# A helical minibinder against the terminase small subunit of Frigoriglobus tundricola

Target sequence (terminase small subunit, possibly a single domain): MALNSRQLRFIAAYLQGLREGTPCATTAYLSAGYRASRESAHASASRLLASEPVQQLVRPAAQAIEAARLQQVRGLEAMRDQIMEQYGSAPVHTE

Starting binder sequence (88 residues): NLKEVKKEVKEAKEELEELIEEVEESENEQLKEMKKIAKIAVEHADELKDSKDSEEAFLSYAAVLGFLRFVIELLKELMEEEEEEEEQ

Predicted complex (target, then binder):
Amino acid sequence: MALNSRQLRFIAAYLQGLREGTPCATTAYLSAGYRASRESAHASASRLLASEPVQQLVRPAAQAIEAARLQQVRGLEAMRDQIMEQYGSAPVHTE
Amino acid sequence: NLKEVKKEVKEAKEELEELIEEVEESENEQLKEMKKIAKIAVEHADELKDSKDSEEAFLSYAAVLGFLRFVIELLKELMEEEEEEEEQ
């Protein structure tokens, strides 16, 4: 795997944004130190994010972040559904 | 199965924490940046919670385990590359 320090800096910044719920490849690209106008940075960041060396690390990291987010959402939905069943507004057996 | 994946996450987290300490002093730019990513992985392992739904817990632990293992593999690879340069 051939990831240089700038690519790793890009990944770290992108993952921080993903954890905060506001992922932005363009912002991560610029913060990693690539010299570009914002317009050209958008295209370059998208290509970098989609590249296989970057995705090999981003993909498993994003899966972990998404799993944590889904666990939180499902916990809230289960609570809502339990309340709805107690007041008779939803089918009892489907969960 | 959930018991097994919880054990594997704990072991991987501990291994990654040890690797982070080993590279803490490094001036190698790749290792410094990889350390930041490794700390993110450890944080996600620390944030895992028991859940009443064992399938949900298993999926969460498994996802974090995959992240931890990939980071460990990468970090070891970078450390080995640094050592090989010293031997040559």

The site was mostly helical and joined two stretches of the target, Met1 to Arg19 and Gln56 to Arg74. It offered nonpolar side chains such as Leu8, Ile11, Leu57, Pro60 and Ile65, along with the positive charges of Arg9, Arg19 and Arg74. The binder faced it with its second and third helices.

All structures and outcomes here were computed, and no affinity was measured. A script chose the substitutions, and each design was compared with the parent sequence, meaning the best design up to that point. Below, residues belong to the binder unless assigned to the target.

## Helices 2 and 3 opposite the target's Arg19, Gln71 and Arg74

His44Glu gave a large predicted gain. In helix 2, the histidine had hydrogen-bonded to target Arg19 and rested against target Ile65. Glutamate kept the Ile65 contact, lay along Arg19 and formed a salt bridge with it. The charge pairing may have helped, as may the exchange of a rigid ring for a flexible chain. Elsewhere, Met34 reached target Leu8, while Ile40 drew away from target Arg19 and Phe70 from target Met1. Glu44 entered the parent sequence.

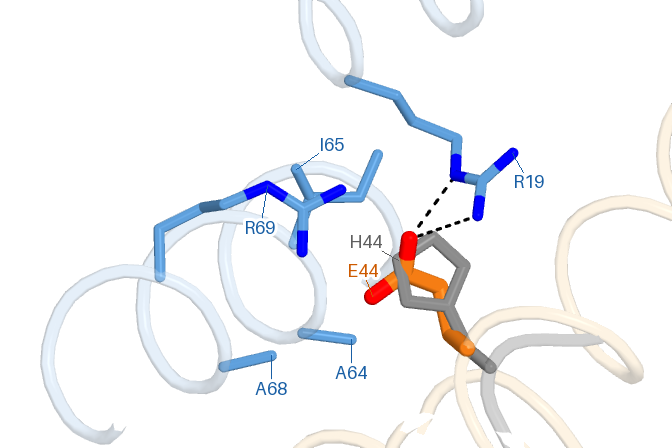
His44Glu beside target Arg19, Ala64 and Ile65, with the old side chain in gray, the new one in orange and the target's residues in blue. In every panel, a dashed line is a polar contact in that particular model; the text follows the consensus of the predictions, so the two can differ.

The next design, Glu44Gln + Glu56Asp, outperformed the parent in silico. Glutamine replaced the salt bridge to target Arg19 with a hydrogen bond and stayed against target Ile65. In helix 3, the shorter Asp56 retained both the close contact and the salt bridge that Glu56 had made with target Arg74. Neither substitution could be credited alone, but the result suggested that position 44 did not need a negative charge. Both were carried forward.

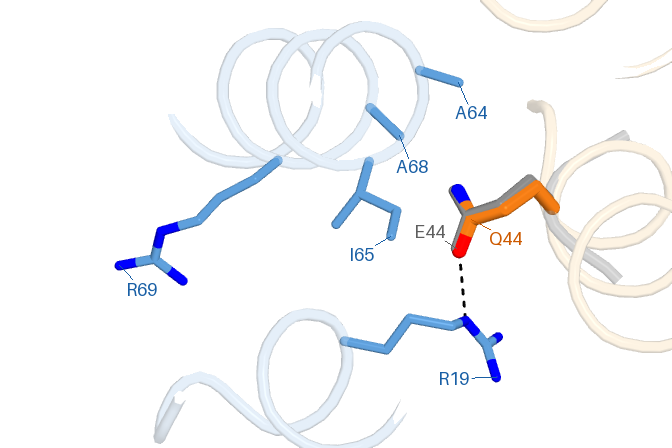
Glu44Gln with target Arg19, Ala64 and Ile65.

Ser60His brought a large predicted loss. The small serine in helix 3 had only grazed target Ala67 and Gln71, whereas histidine pressed against target Ala67 and Ala68 and hydrogen-bonded to Gln71. Ile40 also regained target Arg19, but Met34 left target Leu8 and Gln44 lost its hydrogen bond to Arg19. A ring in this close approach between helices may have shifted the binder, costing more than the new contacts returned. Ser60 stayed.

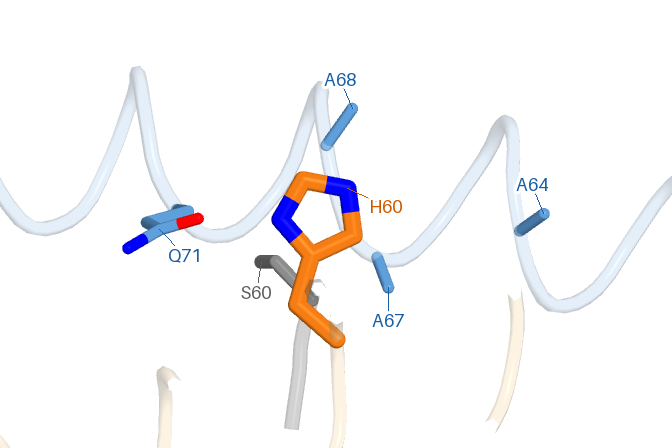
Ser60His facing target Ala67, Ala68 and Gln71.

## The loop between helices 2 and 3

With Ser51Ile, the design underperformed in silico. Isoleucine settled against target Gln71, which the serine had only brushed, but the hydrogen bond from the Lys49 backbone to that same glutamine disappeared. A branched, nonpolar side chain may have disturbed the loop's approach to this polar residue. The substitution was dropped.

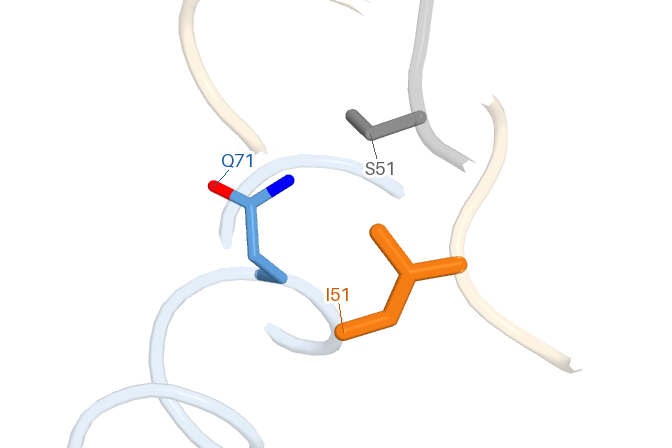
Ser51Ile near target Gln71, with the old binder superimposed on the new pose.

Lys52Asn left the prediction essentially unchanged. Neither side chain made lasting contact with the target, so removing the charge at this loop position appeared to matter little. The parent sequence kept its lysine.

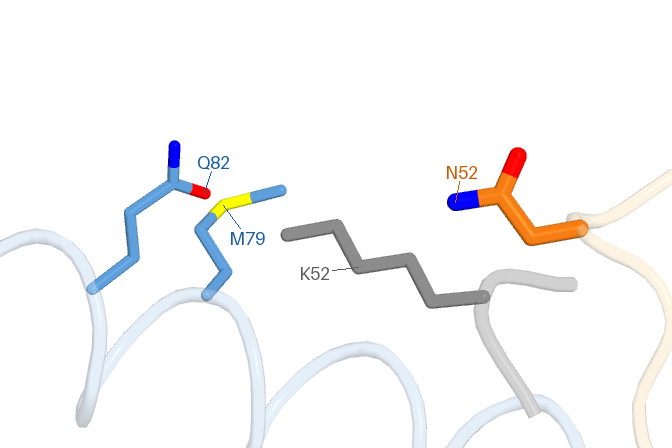
Lys52Asn shown with target Met79 and Gln82.

## Helices 2 and 3 along the target's N-terminal stretch

A large predicted loss followed Glu33Asp. The glutamate in helix 2 had lain against target Ser5, Leu8 and Arg9 and formed a salt bridge with Arg9. Aspartate preserved the bridge and the contacts with Leu8 and Arg9, and it hydrogen-bonded to Ser5, but neighboring Gln30 lost touch with Leu8. A side chain shorter by one methylene may have made these interactions only with a poorer fit, although the contacts changed little for so large an effect. Glu33 was retained.

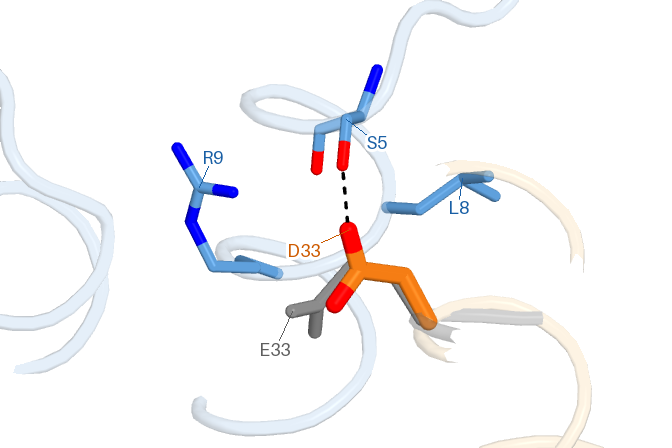
Glu33Asp against target Ser5, Leu8 and Arg9.

Glu77Phe underperformed by a wide margin in silico. The glutamate in helix 3 had no persistent partner on the target, and the phenylalanine merely skimmed target Met1. Meanwhile, Gln30 lost target Asn4, Met34 lost target Leu8, and the hydrogen bond between Gln44 and target Arg19 broke. The aromatic ring thus found little to bury itself against and seemed to unsettle the wider interface. It was not kept.

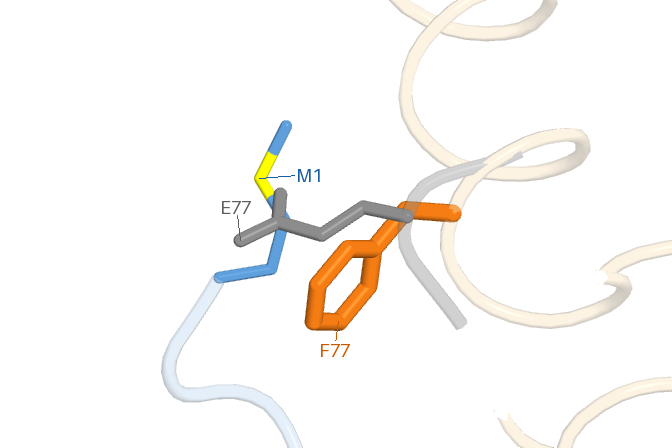
Glu77Phe near target Met1.

Ile40Tyr produced a large predicted loss. Isoleucine in helix 2 had sat in light contact with target Ala12, Leu15, Gln16 and Arg19. The tyrosine design could not be placed reliably on the target, so its contacts could not be read. One plausible explanation was that the space between these residues was too small for a long, rigid ring. Ile40 remained.

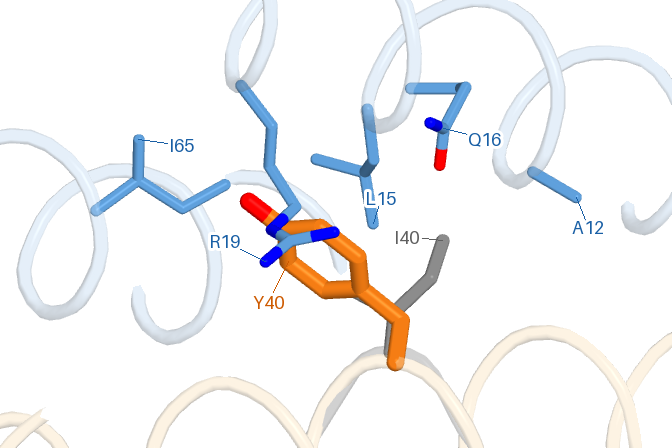
Ile40Tyr near target Ala12, Leu15, Gln16 and Arg19, with the variant superimposed on the earlier design's pose.

## The loop and the nonpolar face of the helices

Lys49Asp resulted in a predicted loss. Lys49, in the loop, had hydrogen-bonded to target Gln71 through its backbone, while aspartate made only a glancing contact there. Because the bond had not involved the lysine side chain, the substitution probably acted through the shape or charge balance of the loop. The parent sequence was unchanged.

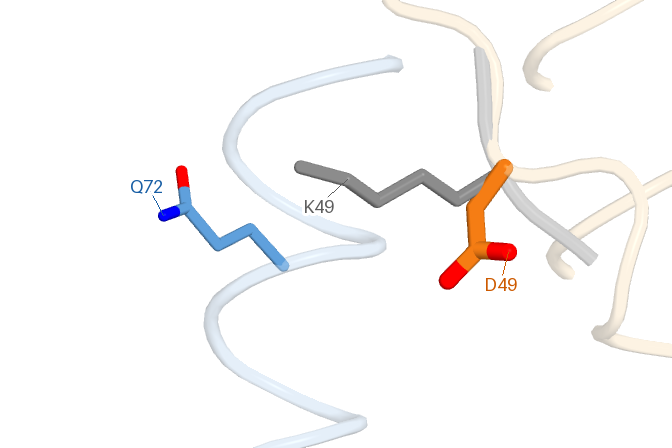
Lys49Asp shown with target Gln72.

The combination Ile40Tyr + Leu78His strongly underperformed in silico. In the parent, Ile40 had lightly touched the target helix carrying Ala12 to Arg19, and Leu78 in helix 3 had rested on target Met1. The variant gave no trustworthy binding arrangement. Since Ile40Tyr had been enough to cause that alone, the effect of the histidine could not be judged. Neither was adopted.

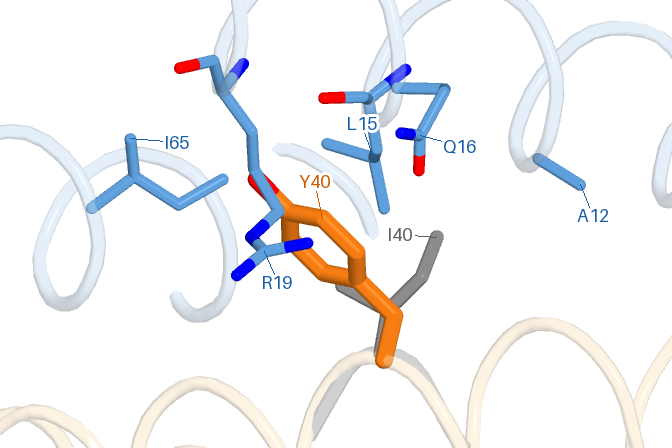
Ile40Tyr from the paired design, superimposed on the earlier design's pose beside target Ala12, Leu15, Gln16 and Arg19.

Glu33Lys + Leu74Gln led to a large predicted loss. Glu33 had formed the salt bridge to target Arg9, and Leu74 in helix 3 had made slight contact with target Met1 and Leu57. The placement of the variant was too uncertain to assign new contacts. Lysine would be expected to repel Arg9, and glutamine would bring a polar amide to a nonpolar patch, so either or both could have been responsible. The pair was discarded.

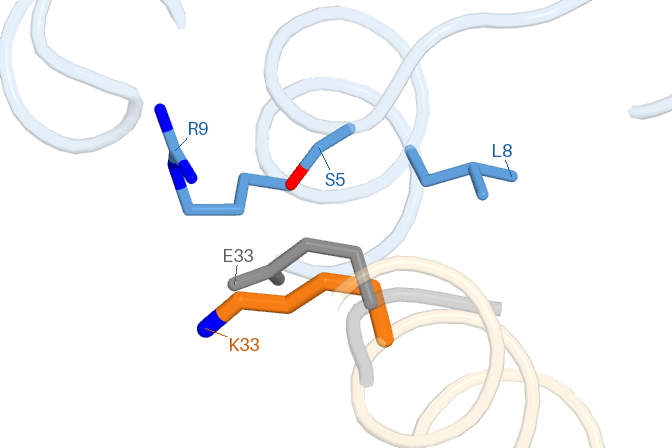
Glu33Lys with target Ser5, Leu8 and Arg9.

For Asp50Asn, the outcome was a large predicted loss. Neither residue at this loop position engaged the target consistently, so direct contacts did not explain it. Elsewhere, the hydrogen bonds from the Lys49 backbone to target Gln71 and from Gln44 to target Arg19 were lost, as was the contact of Met34 with target Leu8. Ile40 gained target Arg19, and Val64 met target Ala64. The aspartate may have helped to hold the loop in shape, and it stayed in the parent sequence.

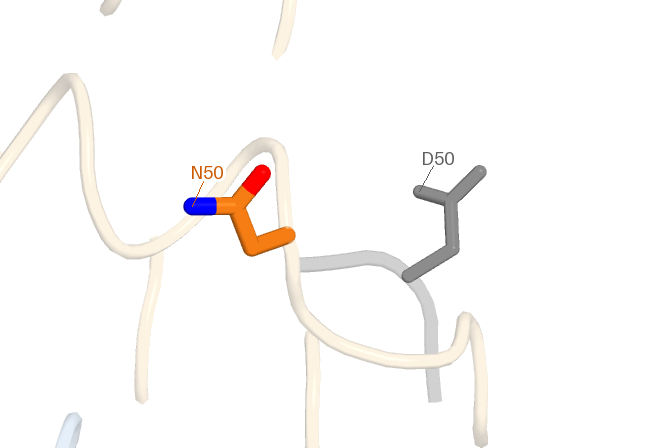
Asp50Asn with the old binder superimposed on the new pose and no target residue near enough to be drawn.

Ile37Gln fell far below the parent in silico. The isoleucine in helix 2 had nestled among target Leu8, Ile11, Ala12 and Leu57, bridging both stretches of the site. With glutamine, no dependable model of the complex emerged. An amide in this nonpolar patch would probably give up its water without finding hydrogen-bond partners. Ile37 was kept.

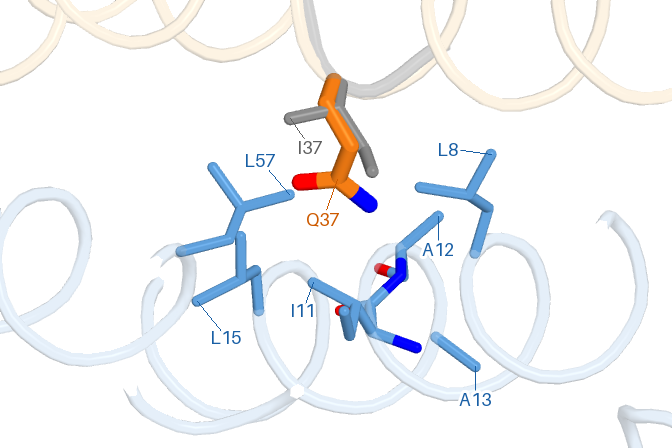
Ile37Gln among target Leu8, Ile11, Ala12 and Leu57, with the variant superimposed on the earlier design's pose.

Leu78Val caused a large predicted loss. Leucine had reached target Met1, but the shorter valine made no sustained contact with the target. Gln30 also lost target Asn4, and a hydrogen bond from Ser51 to target Gln71 replaced the one from the Lys49 backbone. Reduced reach was a likely cause, perhaps together with valine's weaker preference for helices. Leu78 stayed.

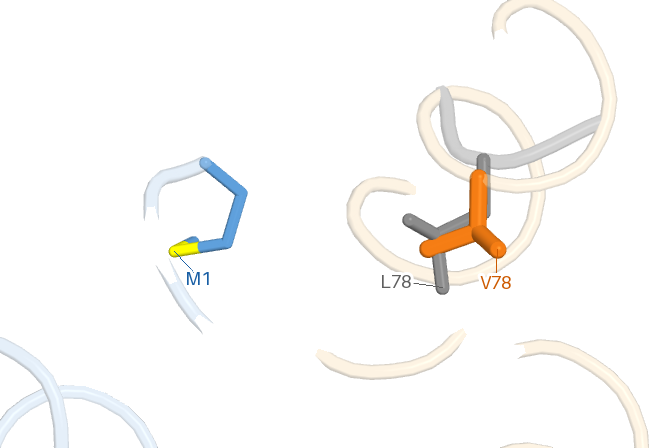
Leu78Val near target Met1.

## Opposite the target's Gln56 to Ile65

Phe70Arg delivered a predicted gain. The phenylalanine in helix 3 had lain against target Gln56, Leu57 and Pro60. Arginine maintained the contacts with Leu57 and Pro60 and added hydrogen bonds to both the backbone and the side chain of Gln56. It probably suited this boundary between nonpolar and polar surface because its aliphatic stem could cover the former while its guanidinium group bonded to the latter. Arg70 joined the parent sequence.

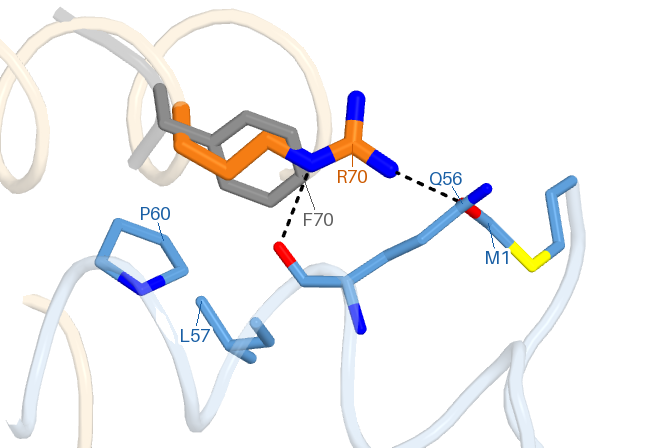
Phe70Arg against target Gln56, Leu57 and Pro60.

Gln44Met + Glu73Lys performed about as well as the parent in silico. Methionine gave up the hydrogen bond to target Arg19 and instead lay against target Arg19, Ala64 and Ile65. Position 73, in helix 3, had no regular contact with the target as either glutamate or lysine. Asp56 gained target Gln71, while Ile37 lost target Leu57 and Phe67 lost target Ala64. Nonpolar contact may have compensated for the missing hydrogen bond, although the two substitutions were not tested separately. Neither was carried forward.

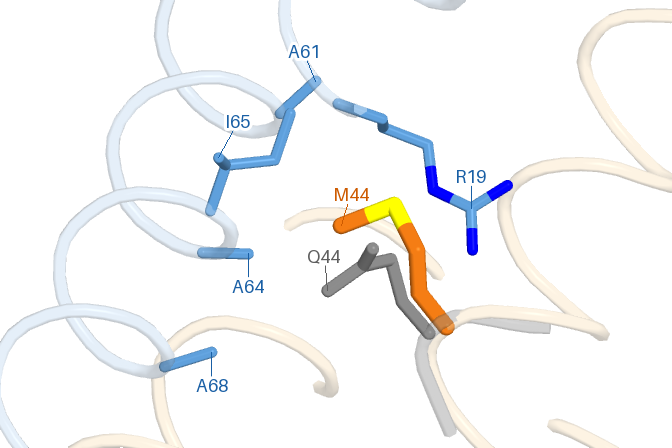
Gln44Met with target Arg19, Ala64 and Ile65.

## The resulting design

The best design overall carried His44Gln + Glu56Asp + Phe70Arg. It showed a large predicted gain over the starting binder, and its interface was modelled with confidence.

Final binder sequence: NLKEVKKEVKEAKEELEELIEEVEESENEQLKEMKKIAKIAVEQADELKDSKDSEDAFLSYAAVLGFLRRVIELLKELMEEEEEEEEQ

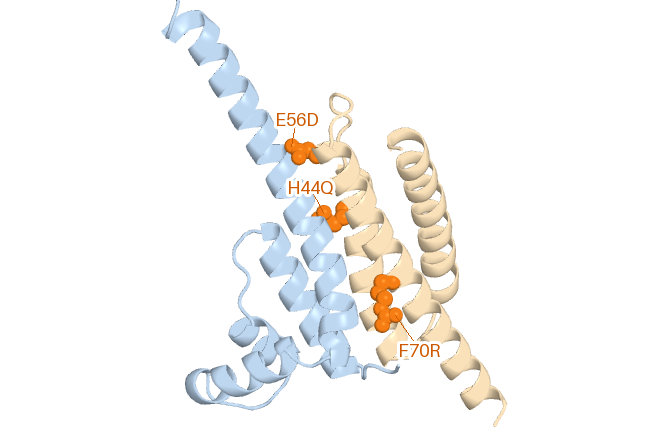
The final complex, with the target in pale blue, the binder in pale orange and the side chains that differ from the start as orange spheres.

## What the predictions favor at this site

The predictions favored a nonpolar center with polar partners around it. In the final model, Ile37 and Met34 covered the patch around target Leu8 and Leu57, Leu74 also met Leu57, and Phe67 lay against target Pro60, Ala61 and Ala64. Of these, only position 37 was tested alone, and it favored the hydrophobic isoleucine over glutamine. At position 78, leucine was preferred to the shorter valine.

Each of the site's three arginines had an acidic partner: Glu33 for target Arg9, Glu43 and Glu47 for target Arg19, and Asp56 for target Arg74. Position 33 appeared to need glutamate's length as well as its charge. Position 44, between target Arg19 and Ile65, seemed to favor a flexible side chain, which did not have to be charged. Position 70 favored arginine, which combined nonpolar contact with hydrogen bonds to target Gln56. Gln30 and Glu77 added hydrogen bonds to the target backbone at Leu3 and Met1, respectively, and the small Ser60 bonded to target Gln71.

The predictions argued against the bulky rings tried at positions 40, 60 and 77, and for leaving Lys49, Asp50 and Ser51 in place, even though those loop side chains made little direct contact. Above all, they favored substitutions that preserved the fit across both helices, since a new local contact often came at the expense of others farther away.